The target is a bifunctional inhibitor/plant lipid transfer protein/seed storage helical domain-containing protein.

Target sequence: MEQKKFVALLMVVVVMASSMWKGSKGLSLCNMDEDGLEACKPSVTQPNPVDPSPDCCKALDGADLKCLCSYKNSSELPLLGIDLTLAASLPAKCNLTPPDNC

Starting nanobody (VHH), numbered sequentially along the chain: AVQLQASGGGFVQPGGSLRLSCAASGFTNGFTFYGWFRQAPGKEREFVSSIITILKGSNYADSVKGRFTISRDNSKNTVYLQMNSLRAEDTATYYCAKFVFLPGGNVKRYWGQGTQVTVSS

The predicted pose of the binder on its target:
Amino acid sequence: MEQKKFVALLMVVVVMASSMWKGSKGLSLCNMDEDGLEACKPSVTQPNPVDPSPDCCKALDGADLKCLCSYKNSSELPLLGIDLTLAASLPAKCNLTPPDNC
Amino acid sequence: AVQLQASGGGFVQPGGSLRLSCAASGFTNGFTFYGWFRQAPGKEREFVSSIITILKGSNYADSVKGRFTISRDNSKNTVYLQMNSLRAEDTATYYCAKFVFLPGGNVKRYWGQGTQVTVSS
């Protein structure tokens, strides 16, 4: 019982240290933070996109998909390496319903 | 007010290296990223590299992959572009920019003044 408390405390410390190390918690786009965007990047970049990871799908599930859709014709998202066509198809690959006109 | 100041340009021989710096000041709310762009005489400004955070979320134009590295020092609020294996075709004025994503699909762009890079024998 005390070992489980130590393990839980250790995991909390590791998670907090990882968050401080990354320095990413204050920035988000449509409820996706940098970690979520990074997790989805392999699924939205050419030439060899992969199926979305569980972390990517979890981030998309929490995201504002209508907000993301508002950037569908963006000239700026491709500067991050994002293929807009792959990005538009990504919610369906995670079994999410895309917004209308996306 | 947001201000960006690019520096570190100069003359270098082919195969040489330069490191550009972009000192950023001014606060903005919203998701942001930084980019390096370049413009050679008679050509349109072209994308070179972008960064969201230090060593994460980086992207590069195909023409510079493997030779250029973008990085950020949060303690100095400065973005760097390390340029190695320079070629004559890299000759251009280099600009840094900050992009801020705003509600409704808008992106605000902030540009710094350029710094000249000349690669010649």

All structures here are computer models, and every effect on binding is predicted from them rather than measured.

## Candidate 1: N59D/F101I

In the starting binder, the first baseline, N59 of CDR2 hydrogen-bonds to the backbone of target L79 and touches L79–G81, while F101 of CDR3 rests against target L29, Y71 and L77. N59D/F101I is predicted to destabilize the complex severely and is dropped. No reliable pose emerges. Aspartate cannot donate asparagine's hydrogen bond and isoleucine covers less surface than phenylalanine, so either could be responsible.

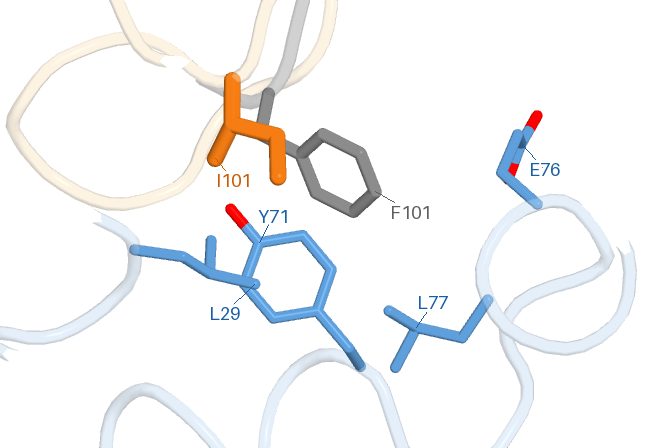
F101I overlaid on the baseline pose, with the old side chain gray, the new one orange and target L29, Y71, E76 and L77 blue. Only one of the repeated predictions is pictured each time, with dashes for its possible hydrogen bonds; the text follows the consensus of the predictions, so the two can differ.

## Candidate 2: G57E

G57E adds an acidic side chain to a CDR2 glycine whose backbone hydrogen-bonds to target E38. The substitution is predicted to destabilize the complex, so the baseline stands. The hydrogen bond disappears and the new carboxylate sits close to E38, making charge repulsion the likely cause.

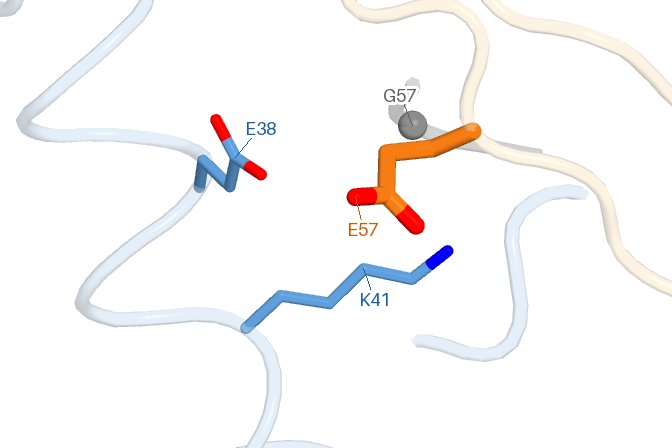
G57E with target E38 and K41.

## Candidate 3: G30L/G105L

Two binder glycines become leucine: G30 in CDR1, which only grazes target L27, and G105 in CDR3, whose backbone hydrogen-bonds to target S70. A large destabilization is predicted, and neither substitution is kept. The binder cannot be placed with confidence. One or both loops may need glycine's small size or backbone freedom.

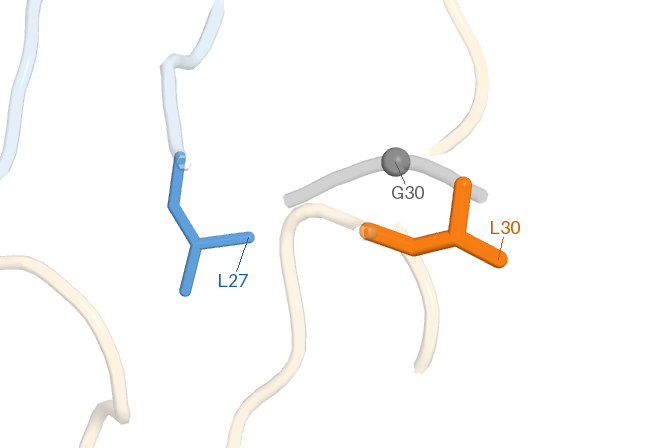
G30L overlaid on the baseline pose, with target L27.

## Candidate 4: G57L

G57L puts a branched hydrocarbon on the CDR2 glycine that hydrogen-bonds to target E38. Predicted stability is about the same, and glycine stays. Leucine gives up the backbone bond and leans on target K41, while binder F31 loses contact with target L27. The gain and losses may roughly cancel.

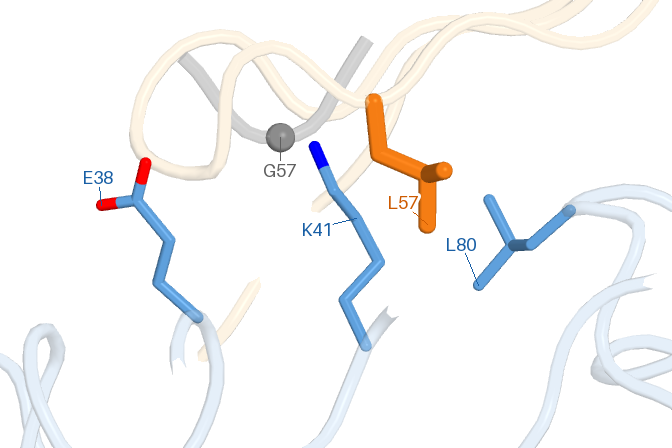
G57L with target E38, K41 and L80.

## Candidate 5: T32W

T32 in CDR1, which just brushes target L27, becomes tryptophan. The complex is predicted to be neither stabilized nor destabilized, and the baseline is retained. The large ring finds no lasting target contact, which suggests that this position offers it little to reach.

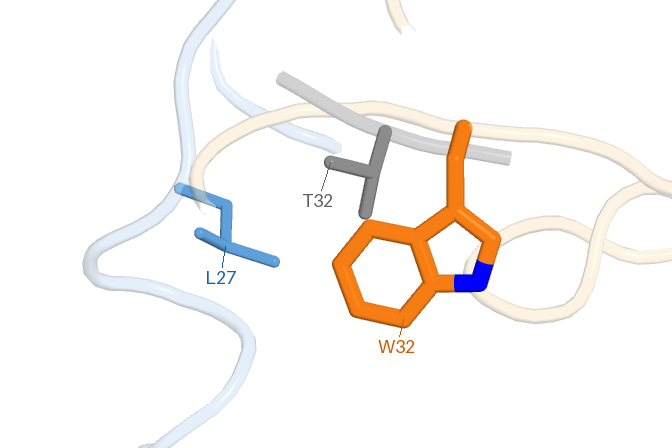
T32W with target L27.

## Candidate 6: V107L

V107L lengthens a CDR3 side chain that sits against target Y71 and E76. It is predicted to destabilize the complex and is set aside. Leucine retains only E76, binder F99 loses target L79, and binder R109 loses its hydrogen bond to target S75. The longer side chain probably disturbs how CDR3 sits.

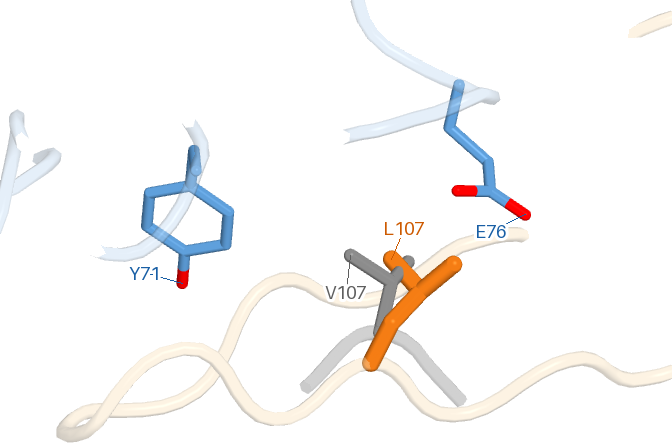
V107L with target Y71 and E76.

## Candidate 7: S58K

S58 in CDR2, whose backbone hydrogen-bonds to target K41, becomes lysine. This leaves predicted stability essentially unchanged, so serine remains. Lysine makes the same bond, and a contact through the main chain plausibly depends little on the side chain.

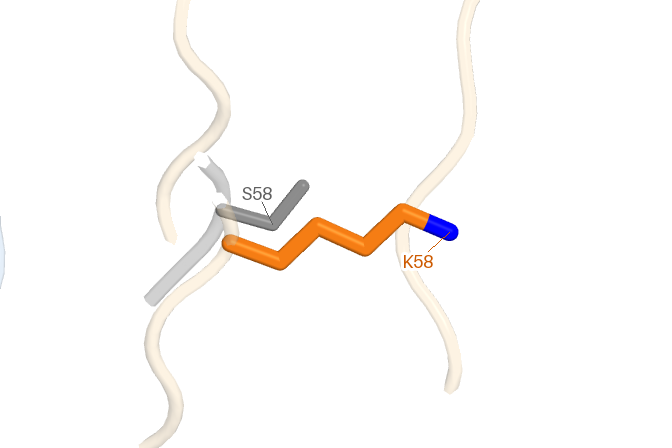
S58K, with no target residue near enough to draw.

## Candidate 8: S50I/K56H

Both substitutions fall in CDR2, where S50 hydrogen-bonds to the backbone of target L79, and K56 forms a salt bridge with target D35 and touches E38. Together they are predicted to destabilize the complex and are discarded. I50 has only packing contacts with target L79 and L80, H56 makes no steady contact, and binder F33 and F99 both lose L79. Replacing a small hydrogen-bond donor with bulk may unsettle this cluster, although the two effects are not separated.

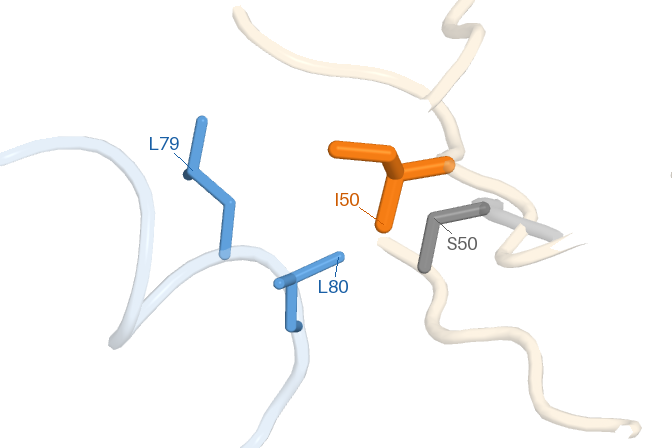
S50I with target L79 and L80.

## Candidate 9: F99P

F99P replaces a CDR3 ring that lies against target E76 and L79. The predicted effect is destabilizing, and phenylalanine stays. Proline still touches E76 but no longer reaches L79. The lost hydrophobic cover, perhaps with proline's constraint on the backbone, is a likely explanation.

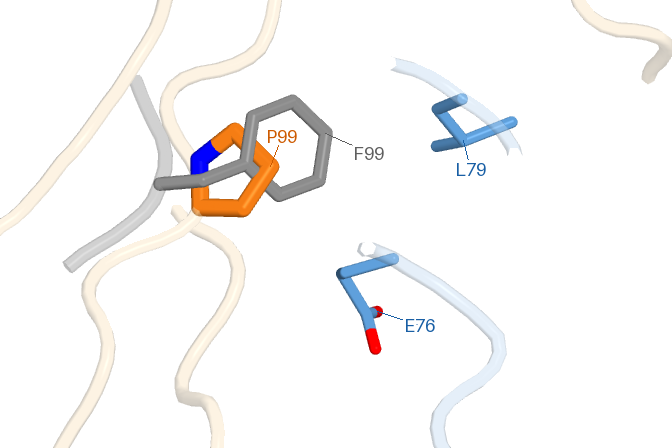
F99P with target E76 and L79.

## Candidate 10: G57M/V107T

Methionine replaces binder G57, the backbone partner of target E38, and threonine replaces binder V107, which contacts target Y71 and E76. The pair is predicted to stabilize the complex and becomes the baseline. M57 reaches target K41 and L80, while T107 hydrogen-bonds to E76. Binder K56 also gains a salt bridge to E38, and binder L55 a backbone bond to K41. A flexible, uncharged chain at 57 and a valine-sized hydrogen-bond donor at 107 both seem suitable, but neither can be credited alone.

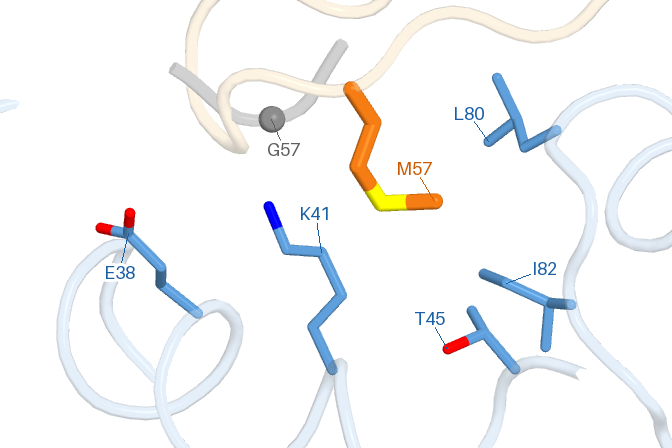
G57M with target E38, K41, T45, L80 and I82.

## Candidate 11: I54S

I54 in CDR2, which rests against target E34, becomes serine. Stabilization is predicted, and I54S joins the baseline. Serine hydrogen-bonds to E34 through its backbone and its hydroxyl, and binder F31 and I52 also come into contact with E34, although the recently gained K56 and L55 bonds lapse. A small polar residue probably suits this carboxylate better than a hydrocarbon does.

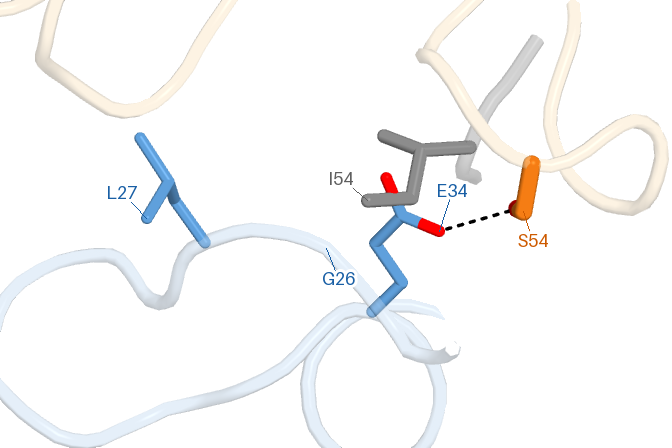
I54S with target G26, L27 and E34.

## Candidate 12: K56G

K56G removes the CDR2 side chain that pairs with target D35 and touches E38. The complex is predicted to be about as stable as before, and lysine is retained. Glycine makes no lasting target contact. The salt bridge therefore seems to contribute little, as is common for charge pairs exposed to water.

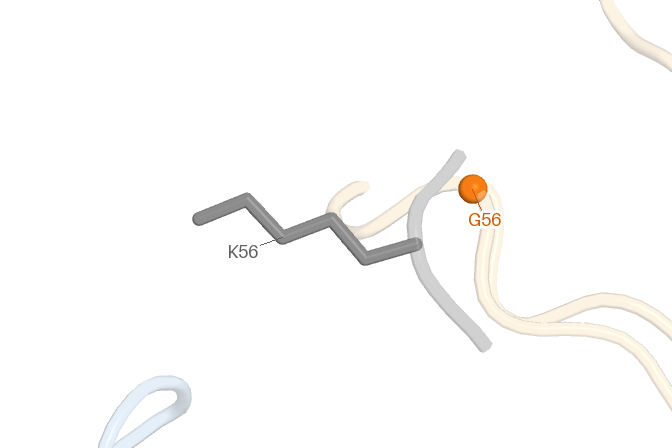
K56G, with the old binder overlaid on the new pose and no target residue near enough to draw.

## Candidate 13: S50V/N59V

Valines replace S50 and N59 in CDR2. Each of the old residues hydrogen-bonds to the backbone of target L79, and N59 also touches target L80. This candidate is predicted to destabilize the complex greatly and is dropped. It yields no trustworthy pose. Valine's side chain cannot hydrogen-bond, so lost anchoring to L79 is a plausible cause, with each position's share unknown.

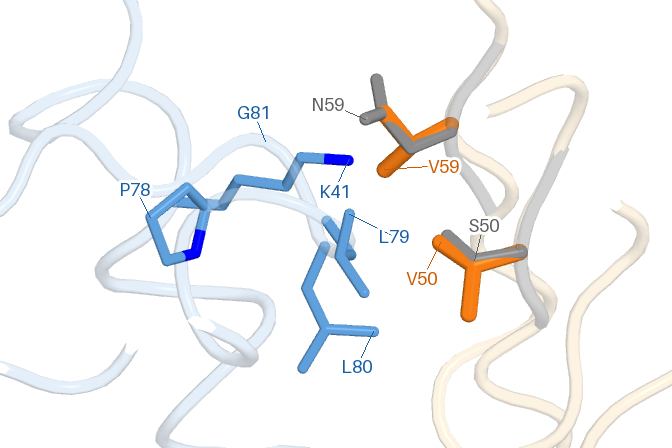
S50V/N59V overlaid on the baseline pose, with target K41 and P78–G81.

## Candidate 14: T53W/T107K

T53 in CDR2 hydrogen-bonds to target E34 through backbone and side chain, and T107 in CDR3 bonds to target E76. T53W/T107K is predicted to destabilize the complex, so both threonines stay. W53 lies against target S24, K25 and G26 instead of E34. K107 forms a salt bridge with E76 and touches target Y71, while binder G105 loses its bond to target S70. The new contacts apparently fail to repay the lost hydrogen bonds, though either substitution could dominate.

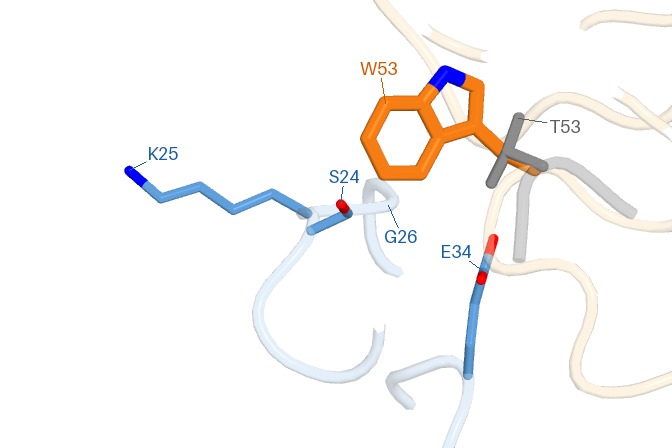
T53W with target S24, K25, G26 and E34.

## Candidate 15: L55I

L55I changes the branching of a CDR2 residue with no persistent target contact. It is predicted to stabilize the complex and is carried forward. Isoleucine has no steady contact either. Binder M57 gains contact with target E34, while binder F31 and the S54 hydroxyl lose it, and binder R109 loses its bond to target S75. These contacts do not explain the gain.

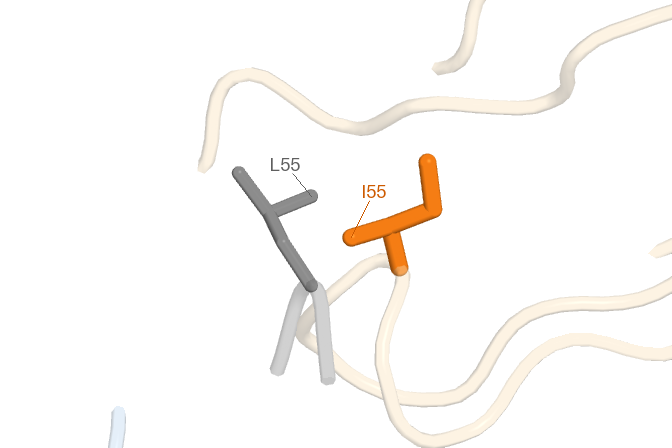
L55I, with no target residue near enough to draw.

## Candidate 16: I52F

I52 in CDR2, in contact with target E34 and L80, becomes phenylalanine. Destabilization is predicted, leaving the baseline as it is. The ring keeps E34 but loses L80, and the backbones of binder T53 and S54 no longer bond to E34. The added bulk probably displaces this stretch of the loop.

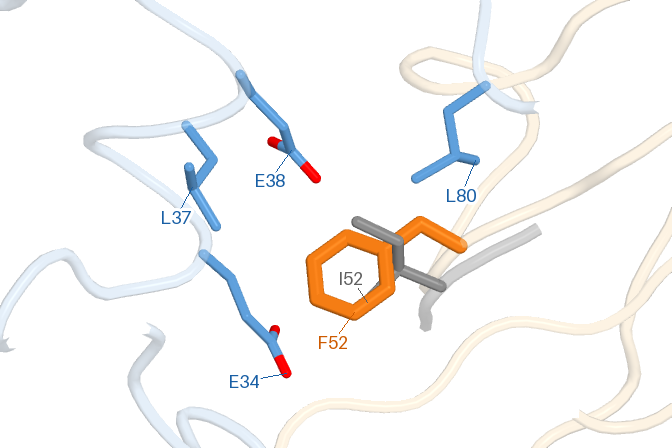
I52F with target E34, L37, E38 and L80.

## Candidate 17: F31I

F31I trims a CDR1 side chain that nestles against target L27, S28, L29 and L37. The complex is predicted to be strongly destabilized, and phenylalanine is kept. Isoleucine touches the same residues, but CDR2 rearranges: binder T53 loses its hydrogen bonds to target E34, and binder S54 and I55 press against E34 in place of I52. The ring may both fill this patch better and hold CDR2 in position.

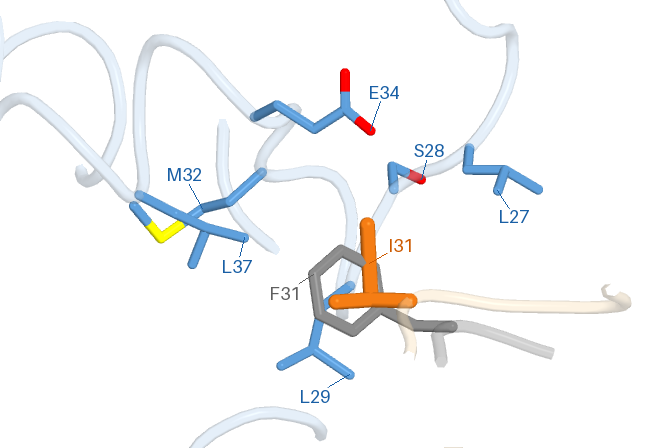
F31I with target L27, S28, L29, M32, E34 and L37.

## Candidate 18: I52F/T107I

Phenylalanine replaces binder I52, which contacts target E34 and L80, and isoleucine replaces binder T107, which hydrogen-bonds to target E76. The combination is predicted to destabilize the complex and is not adopted. F52 meets target L37 and L80, and I107 meets target Y71, E76 and L77 without the hydrogen bond. Binder T53 and S54 again lose their bonds to E34. Since I52F is unfavorable alone, it may account for the result, leaving the effect of T107I uncertain.

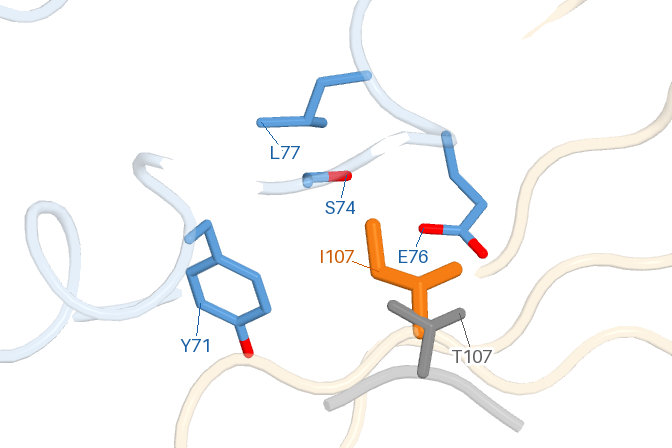
T107I with target Y71, S74, E76 and L77.

## The resulting design

The best design is candidate 15, which carries I54S/L55I/G57M/V107T. Together these substitutions are predicted to stabilize the complex greatly relative to the start.

Final sequence: AVQLQASGGGFVQPGGSLRLSCAASGFTNGFTFYGWFRQAPGKEREFVSSIITSIKMSNYADSVKGRFTISRDNSKNTVYLQMNSLRAEDTATYYCAKFVFLPGGNTKRYWGQGTQVTVSS

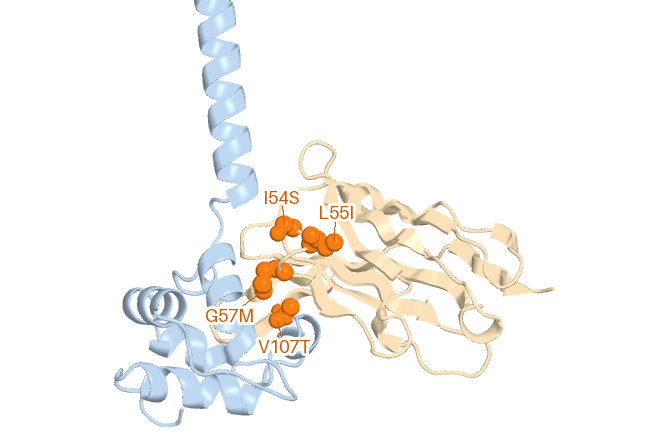
The final complex, with the target pale blue, the binder pale orange and the side chains of I54S/L55I/G57M/V107T as orange spheres.

## What this target wants from a binder

The predictions favor aromatic cover for the target's leucine-rich surface. Binder F31 lies on target L27, L29 and L37, binder F101 on target L29, Y71 and L77, and binder F33, F47 and F99 gather around target L79. Single substitutions support keeping the rings at 31 and 99, whereas F101 is changed only in a pair and F33 and F47 are untested.

Around these rings, the models favor compact hydrogen-bonding residues on the binder: S50 and N59 for the backbone of target L79, T53 and S54 for target E34, and T107 for target E76. Binder position 57 accommodates a flexible, uncharged methionine, although its benefit is seen only together with T107. Isoleucine is preferred to phenylalanine at 52 and, for unclear reasons, to leucine at 55. The single substitutions at 32, 56 and 58 make little difference.

The predictions argue against a negative charge at binder position 57 beside target E38, leucine at 107, and changes that pull the binder's T53 away from target E34. On the weaker evidence of paired substitutions, they also disfavor removing the hydrogen-bond donors at 50 and 59 or adding bulk to the glycines at 30 and 105.